The target was Immunity protein 51 of a polymorphic toxin system, from Bacteroidales.

Target sequence: MKEETLSPFKLIQHSDSWSLILVTDDAALSLLALSPDELELDEDLEYGGYFWDALAQYHLHSGRVELEDEVGFDSESSMFCMYSSSESALRRFAESFKEACADPETLKEMLQGFGEYLDY

Starting nanobody, numbered sequentially along the chain: QVQLVESGGGLVQAGGSLRLSCAASGNLSYVLAMGWYRQTPGSQRELVATIMAGRRDGAGNTNYVDSVKGRFTISGDNAKNTVYLQMSSLKPEDTAVYYCNLDVFNIEDGETYDYWGQGTQVTVSS

In silico complex, binder last:
């Protein structure tokens, strides 16, 4: 897998672990198959780190159950962050998550189901 | 400017305990990972223990080199920007300079920075 396929995610190596980072700017919104106007979610909802965290949690627990024991979350308001001891786990997650967000029907399903992960 | 200050080292008898502290100060952005490392003269610095921040899931994964498992515990106090290493059942081979380390992500430039403390000596006598 090439580094370009992870953009706009960043993969950061620590001594014995890895972090997968998404800075929640306009480039991050390009991951979504539907524009902000088309998403018509609760008007108080912000597209920050907790929004992306909730989408990622949904994707993990509904589509990538095999990774549940390999990853953790460390997101903040302006930054999505997932961590793991396994680089390949983070790369596989990022690739499938990007594909899910880029498909209009899958994205709509995620947005209908991700709400249980939003309470922060 | 981020500064790390270790404390808690010293001389202790084999079988004894010490608690190392590392206080971080300065303009911290996103701390991603924290750790303790040690070094003896003539050797490379080796990982002792690491902990991920785990703010979202609250757990924070820890990892230890095999030689300290069951004897050392790493923990953090986010409110004080401090990481600890509780060392128990100390052995002469644990004698080293111990360094704390933080990996920090700077959201403004998109880069990761490693910060290191000055080190604190731990000496375990038989």
């Amino acid at each position: 897998m090439k580094e370009e396929t992870l953009s706009p995610f960043k993969l950061i190596q620590h001594s014995d672990s890895w972090s997968l980072i998404l800075v929640t700017d306009d480039a991050a919104l390009s991951l979504l198959a539907l524009s902000p106007d088309e998403l018509e979610l609760d008007e108080d909802l912000e597209y920050g780190g907790y929004f992306w965290d909730a989408l990622a949690q949904y994707h993990l627990h509904s589509g990538r159950v095999e990774l549940e024991d390999e990853v953790g979350f460390d997101s903040e308001s302006s930054m999505f962050c997932m961590y793991s001891s396994s680089e390949s786990a983070l790369r596989r997650f990022a690739e499938s998550f990007k594909e899910a967000c880029a498909d209009p029907e899958t994205l709509k399903e995620m947005l209908q189901g991700f709400g249980e992960y939003l309470d922060y | 400017q981020v500064q790390l200050v270790e404390s808690g080292g010293g001389l202790v008898q084999a079988g004894g305990s010490l608690r190392l502290s590392c206080a971080a100060s300065g303009n911290l952005s996103y701390v991603l990972a924290m750790g303790w490392y040690r070094q003896t003269p003539g050797s490379q610095r080796e990982l002792v223990a690491t902990i991920m921040a785990g703010r979202r899931d609250g757990a924070g994964n820890t990892n230890y080199v095999d030689s300290v498992k069951g004897r050392f515990t790493i923990s953090g106090d986010n409110a004080k920007n401090t990481v600890y290493l509780q060392m128990s059942s100390l052995k002469p081979e644990d004698t080293a300079v111990y360094y704390c380390n933080l990996d920090v992500f700077n959201i403004e430039d998109g880069e990761t920075y490693d910060y290191w403390g000055q080190g604190t000596q731990v000496t375990v006598s038989s």

All structures and effects of sequence changes described here were computed, not measured.

## Round 1: T50W/R55H/R56M

In the starting design, T50 hydrogen-bonded to the target's D16, while R55 and R56 in CDR2 formed salt bridges, R55 with target D74 and E76 and R56 with target D53. Introduced together, T50W/R55H/R56M produced a large loss in predicted binding. No reliable pose emerged. Removing two positive charges from an acidic surface may have been costly, but the added tryptophan could also have contributed.

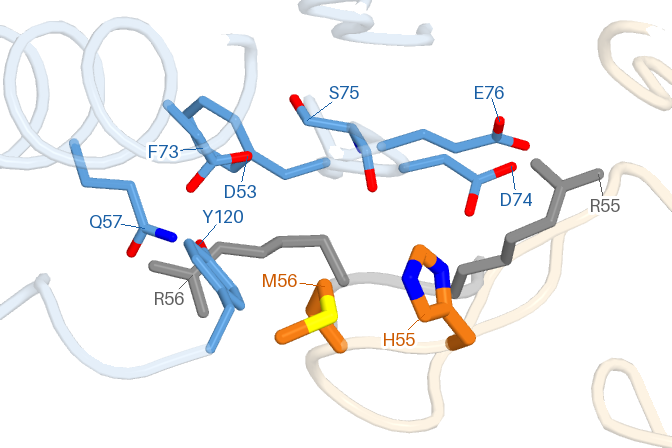
R56M and R55H near target D53, F73, D74 and E76, with old side chains gray, new ones orange and target residues blue. Each close-up shows one of several predicted models, with close polar atoms joined by dashes; the text counts only contacts that most of the models share.

## Round 2: A53G

The binder's A53, in CDR2, only grazed the target's D74. In the computational screen, A53G was predicted to strengthen binding, and the variant became the incumbent. The glycine lay lightly against target D74 and Y83. With so little direct contact, the gain probably came from backbone freedom or relief of crowding.

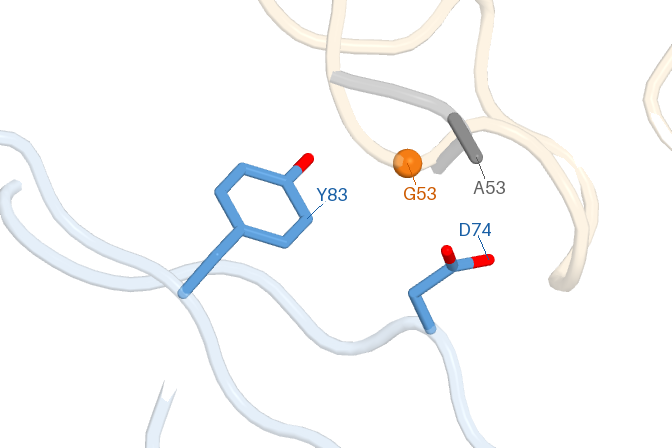
A53G beside target D74 and Y83.

## Round 3: L32N

L32, in CDR1, rested against I12, H14 and S19 on the target's strands. The verdict on L32N was a probable large loss in affinity. The variant had no dependable pose. Asparagine is close to leucine in size but polar, suggesting that this site needed a hydrophobic side chain.

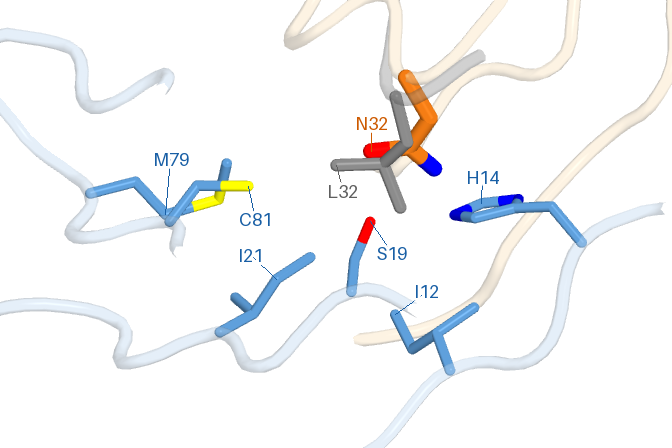
L32N among target I12, H14, S19 and I21.

## Round 4: L32F/R56G/F105W

Besides L32, this round changed R56, which paired with target D53 and D119, and the CDR3 residue F105, which lay against target K10, I12, I21, V23 and M79. L32F/R56G/F105W rendered the binder far less potent in the prediction. No pose could be trusted. Two larger rings may have crowded the hydrophobic patch while glycine gave up the salt bridges.

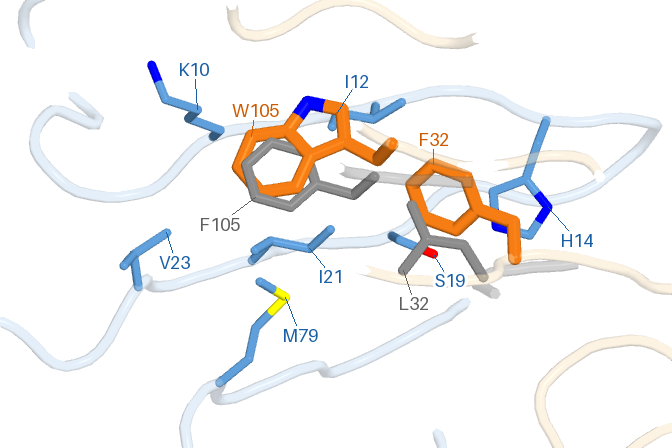
F105W and L32F over target I12, H14, I21, V23 and M79.

## Round 5: G54V/F105G/I107L

The binder's G54 skimmed target D74, F105 covered the hydrophobic patch, and I107 touched target V23 at its edge. Introduced into the incumbent, G54V/F105G/I107L caused a steep fall in predicted binding. The placement was too uncertain to read. Loss of the phenyl ring was a plausible cause, though it was not tested alone.

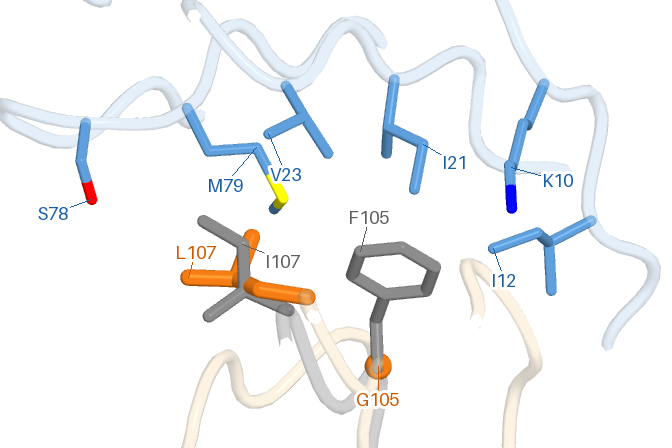
F105G and I107L near target I21, V23 and M79, with the variant laid onto the earlier design's pose.

## Round 6: L32S/I107V/T112V

The binder's L32 and T112 both contacted target I12, and I107 contacted target V23. L32S/I107V/T112V was predicted to weaken binding severely. Again no credible pose appeared. A polar residue at 32 echoed round 3, although the two valines might have shared responsibility.

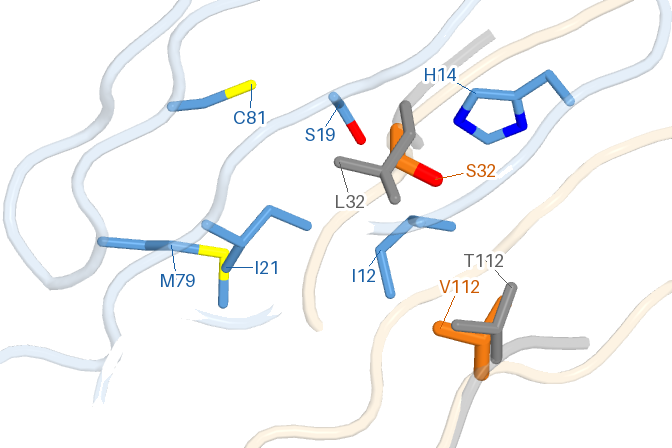
L32S and T112V near target I12, H14 and I21.

## Round 7: I107F

I107, in CDR3, leaned on the target's V23. For I107F, the computed reading was a loss in affinity. The ring reached target M79 as well as V23, while the binder's L32 lost contact with target S19. The extra bulk may have shifted the neighboring packing.

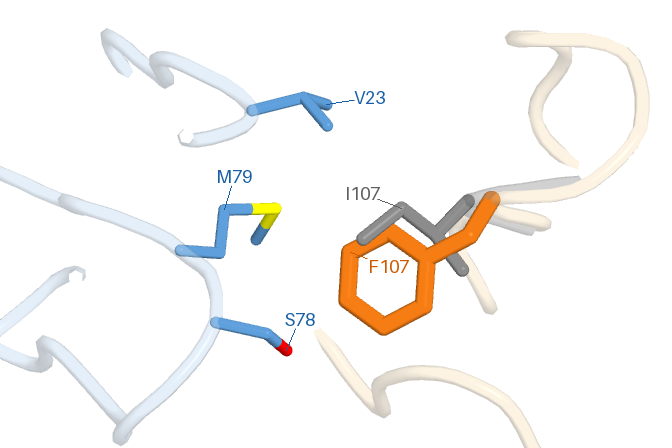
I107F beside target V23, S78 and M79.

## Round 8: Y30N

Y30, in CDR1, lay against target E76 and M79 and hydrogen-bonded to S78. Y30N left the binder's predicted potency about the same, and the incumbent was kept. Asparagine preserved the S78 bond and M79 contact, and its backbone bonded to E76. An aromatic ring therefore seemed dispensable here.

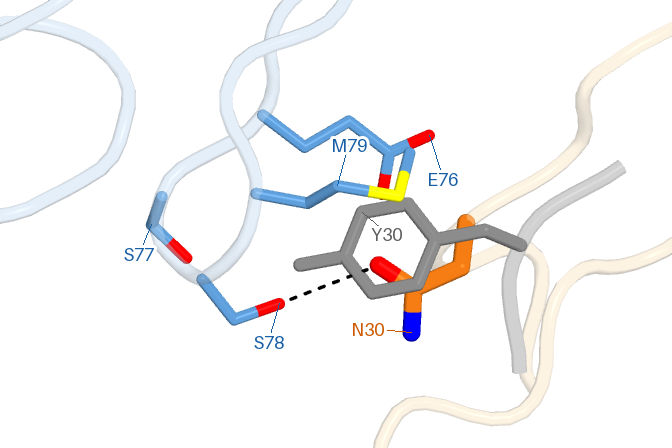
Y30N along target E76, S78 and M79.

## Round 9: Y30H/D103N/G110E

Y30 changed again, along with two CDR3 residues: D103, which hydrogen-bonded to target H14, and G110, whose backbone bonded to target K10. Introduced into the incumbent, Y30H/D103N/G110E produced a predicted gain in binding, and all three were carried forward.

H30 contacted target D74, E76 and M79 and hydrogen-bonded to E76. N103 stayed against target H14 without the hydrogen bond. E110 formed a salt bridge with target K10 and touched V23. Better matching of charge and polarity probably helped, but no single replacement could be credited.

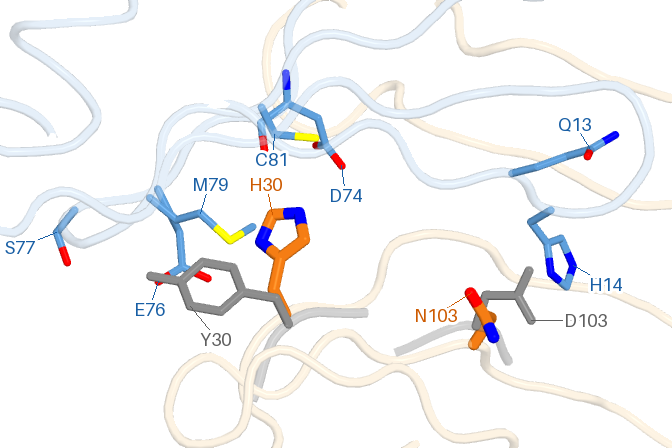
Y30H and D103N near target H14, D74, E76 and M79.

## Round 10: G53P

The binder's G53 made only glancing contact with target D74 and Y83. In the screen, G53P was predicted to weaken binding. Proline still brushed D74, but the neighboring M52 lost contact with target W18. Its rigid ring probably restricted a backbone shape that glycine allowed.

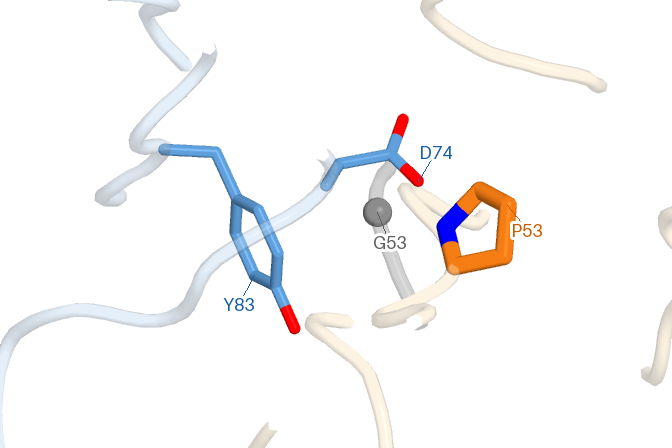
G53P beside target D74 and Y83.

## Round 11: G54R

The backbone of the binder's G54 hydrogen-bonded to target Y83. G54R was judged a probable loss in affinity. The backbone bonded to target D74 instead, while the binder's R55 lost its salt bridge to D74 and D57 lost its bond to Y83. Despite the acidic surroundings, the arginine apparently disturbed existing pairings without forming a salt bridge of its own.

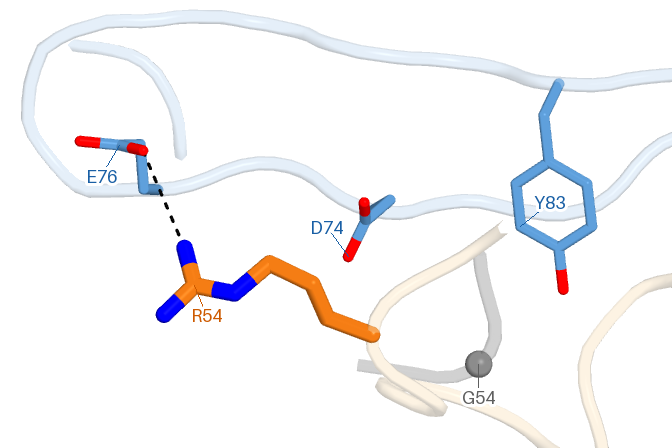
G54R near target D74, E76 and Y83.

## Round 12: G58K

G58, in CDR2, had no consistent contact with the target. G58K rendered the binder less potent in the prediction. Lysine scarcely reached target Y83, and the binder's D57 and G60 both lost their hydrogen bonds to that tyrosine. The glycine may have served by shaping the loop for its neighbors.

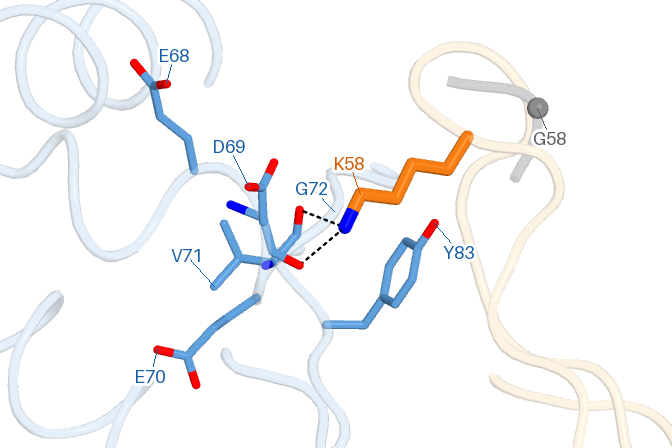
G58K near target E68, D69, E70 and Y83.

## Round 13: G53N

This round returned to the binder's G53, at the fringe of target D74 and Y83. Placed in the incumbent, G53N lowered predicted binding. Asparagine made the same faint contacts, but the binder lost those from L32 to target I12, M52 to W18 and G60 to Y83. Glycine had now outperformed alanine, proline and asparagine, suggesting a need for flexibility or minimal bulk.

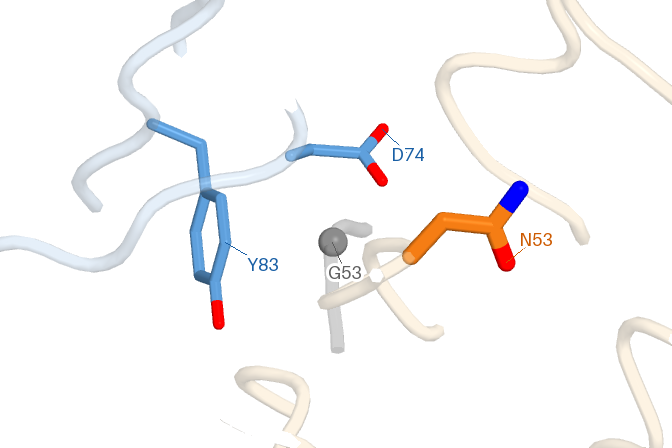
G53N beside target D74 and Y83.

## Round 14: S29T/H30D/M52E

The binder's S29 grazed target E76, H30 hydrogen-bonded to it, and M52 lay against target S17, W18 and Y83. S29T/H30D/M52E was predicted to weaken binding greatly. T29 bonded to E76, but D30 put a negative charge next to that glutamate. E52 traded the aromatic contacts for hydrogen bonds to target H14, S17 and S19. Repulsion and the cost of desolvating a carboxylate probably outweighed the new bonds.

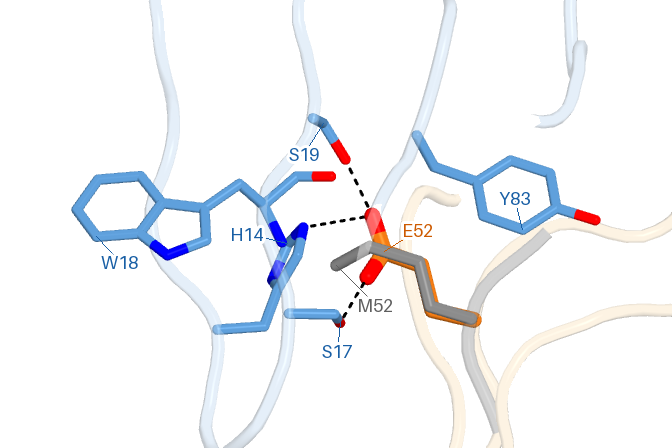
M52E among target H14, S17, W18, S19 and Y83.

## Round 15: S29F/A33S/G54R

In the incumbent, S29 brushed target E76, A33 sat against H14, and G54 bonded to Y83. The reading for S29F/A33S/G54R was a probable large drop in affinity. F29 found no steady partner, S33 hydrogen-bonded to H14, and the R54 backbone again bonded to D74. The binder's L32 lost both target I12 and I21. G54R alone had cost less, so the CDR1 replacements likely added to the damage.

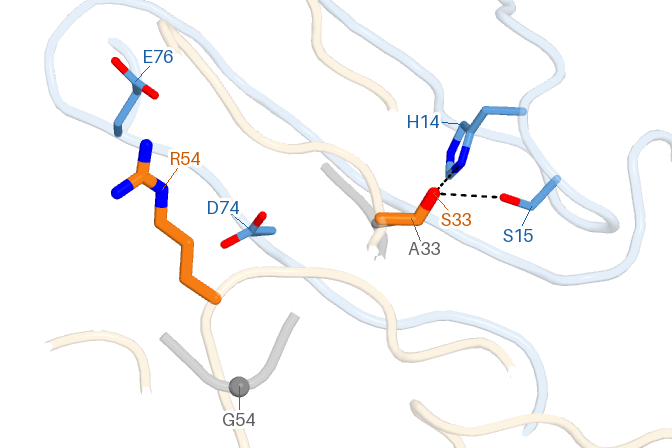
G54R and A33S near target H14, D74 and E76, with the old binder laid onto the new pose.

## Round 16: M52F/N103D/E110G

The binder's M52 contacted target S17, W18 and Y83, N103 touched H14, and E110 paired with K10. M52F/N103D/E110G, which restored two starting residues, made the binder less potent by prediction. F52 kept methionine's partners and added H14, and D103 regained its hydrogen bond. However, the K10 salt bridge vanished, and the binder's L32 left target I12 and I21. Either loss might have explained the result.

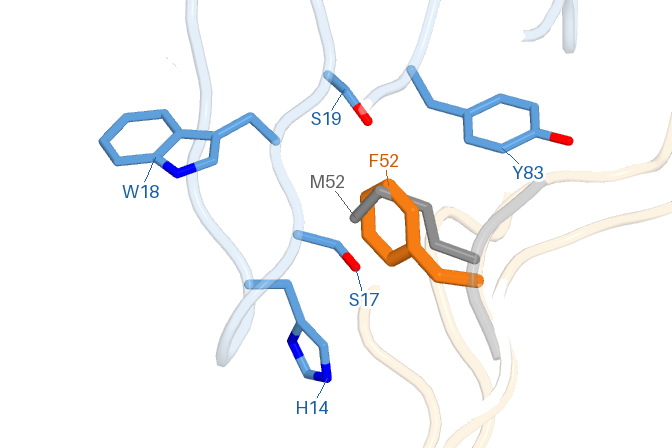
M52F among target H14, S17, W18 and Y83.

## Round 17: T50Y

By now the binder's T50 only skirted target H14 and S15. Introduced into the incumbent, T50Y produced no net change in predicted binding and was not adopted. The tyrosine lay against target H14, S15 and S17 and hydrogen-bonded to S17, while the binder's N63 lost its bond to S15. These changes may have offset each other. The site evidently had room for a ring.

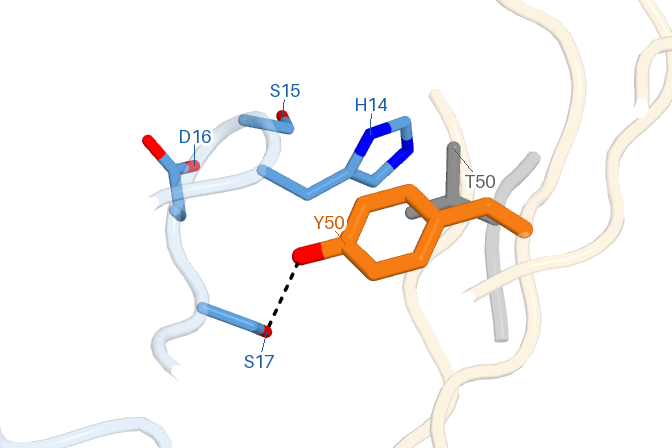
T50Y along target H14, S15, D16 and S17.

## Round 18: L32F

The binder's L32 was seated against target I12 and I21. Tested alone, L32F was predicted to weaken binding sharply. The ring kept both partners and added target H14, S19 and C81, but the binder's A33 lost H14, and M52 lost S17 and W18. Phenylalanine probably wedged its neighbors away, so hydrophobicity without the right size was not enough.

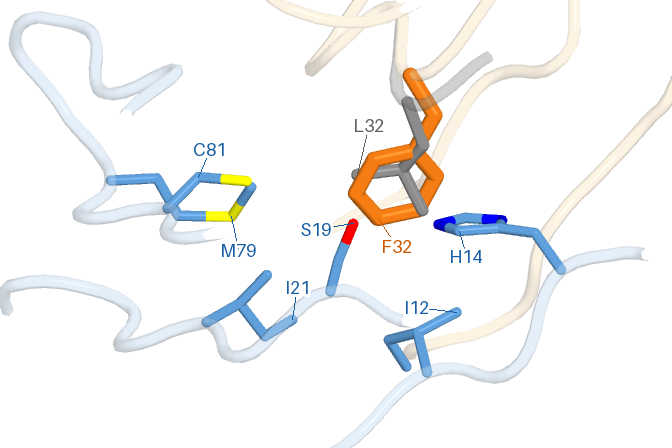
L32F among target I12, H14, S19, I21 and C81.

## What the predictions favored

The best design came from round 9 and carried Y30H/A53G/D103N/G110E. Its predicted binding was far better than that of the start, with moderate confidence in the modelled interface.

Final sequence: QVQLVESGGGLVQAGGSLRLSCAASGNLSHVLAMGWYRQTPGSQRELVATIMGGRRDGAGNTNYVDSVKGRFTISGDNAKNTVYLQMSSLKPEDTAVYYCNLNVFNIEDEETYDYWGQGTQVTVSS

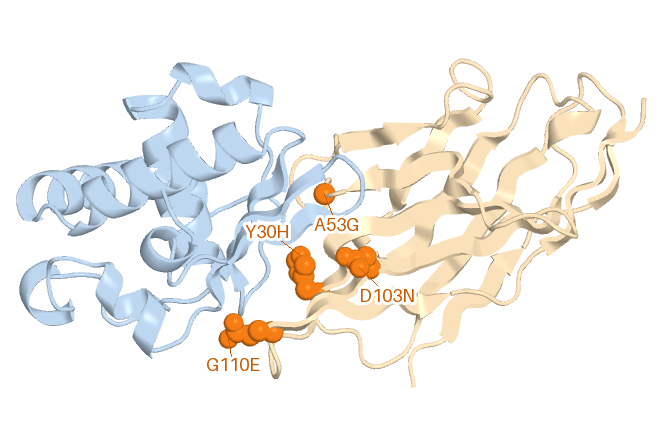
The final complex, with the target pale blue, the binder pale orange and side chains that differ from the start as orange spheres.

The predictions favored hydrophobic side chains of fitting size over the target's I12, I21, V23 and M79. Leucine at binder position 32 was the clearest requirement, since both a polar and a larger substitute fared far worse. Isoleucine was preferred to phenylalanine at 107. F105 spanned the patch, although it was only ever changed in combination.

Around this patch, the best design matched the target's polar groups. Binder position 30 accepted neutral hydrogen-bonding residues near target E76, R55 paired with target D74, and E110 paired with target K10. Binder N103 and A33 lay against target H14, and N63 bonded to target S15 and D16.

In CDR2, the predictions favored glycine at 53, 54 and 58, probably because it let M52 settle against target W18 and Y83 while D57 and the backbone bonded to Y83. They argued against adding side chains at those glycines or bulk at 32 and 107 and, less certainly, against acidic residues at 30 or 52. Additional contacts were no guarantee of improvement, particularly when existing ones were displaced.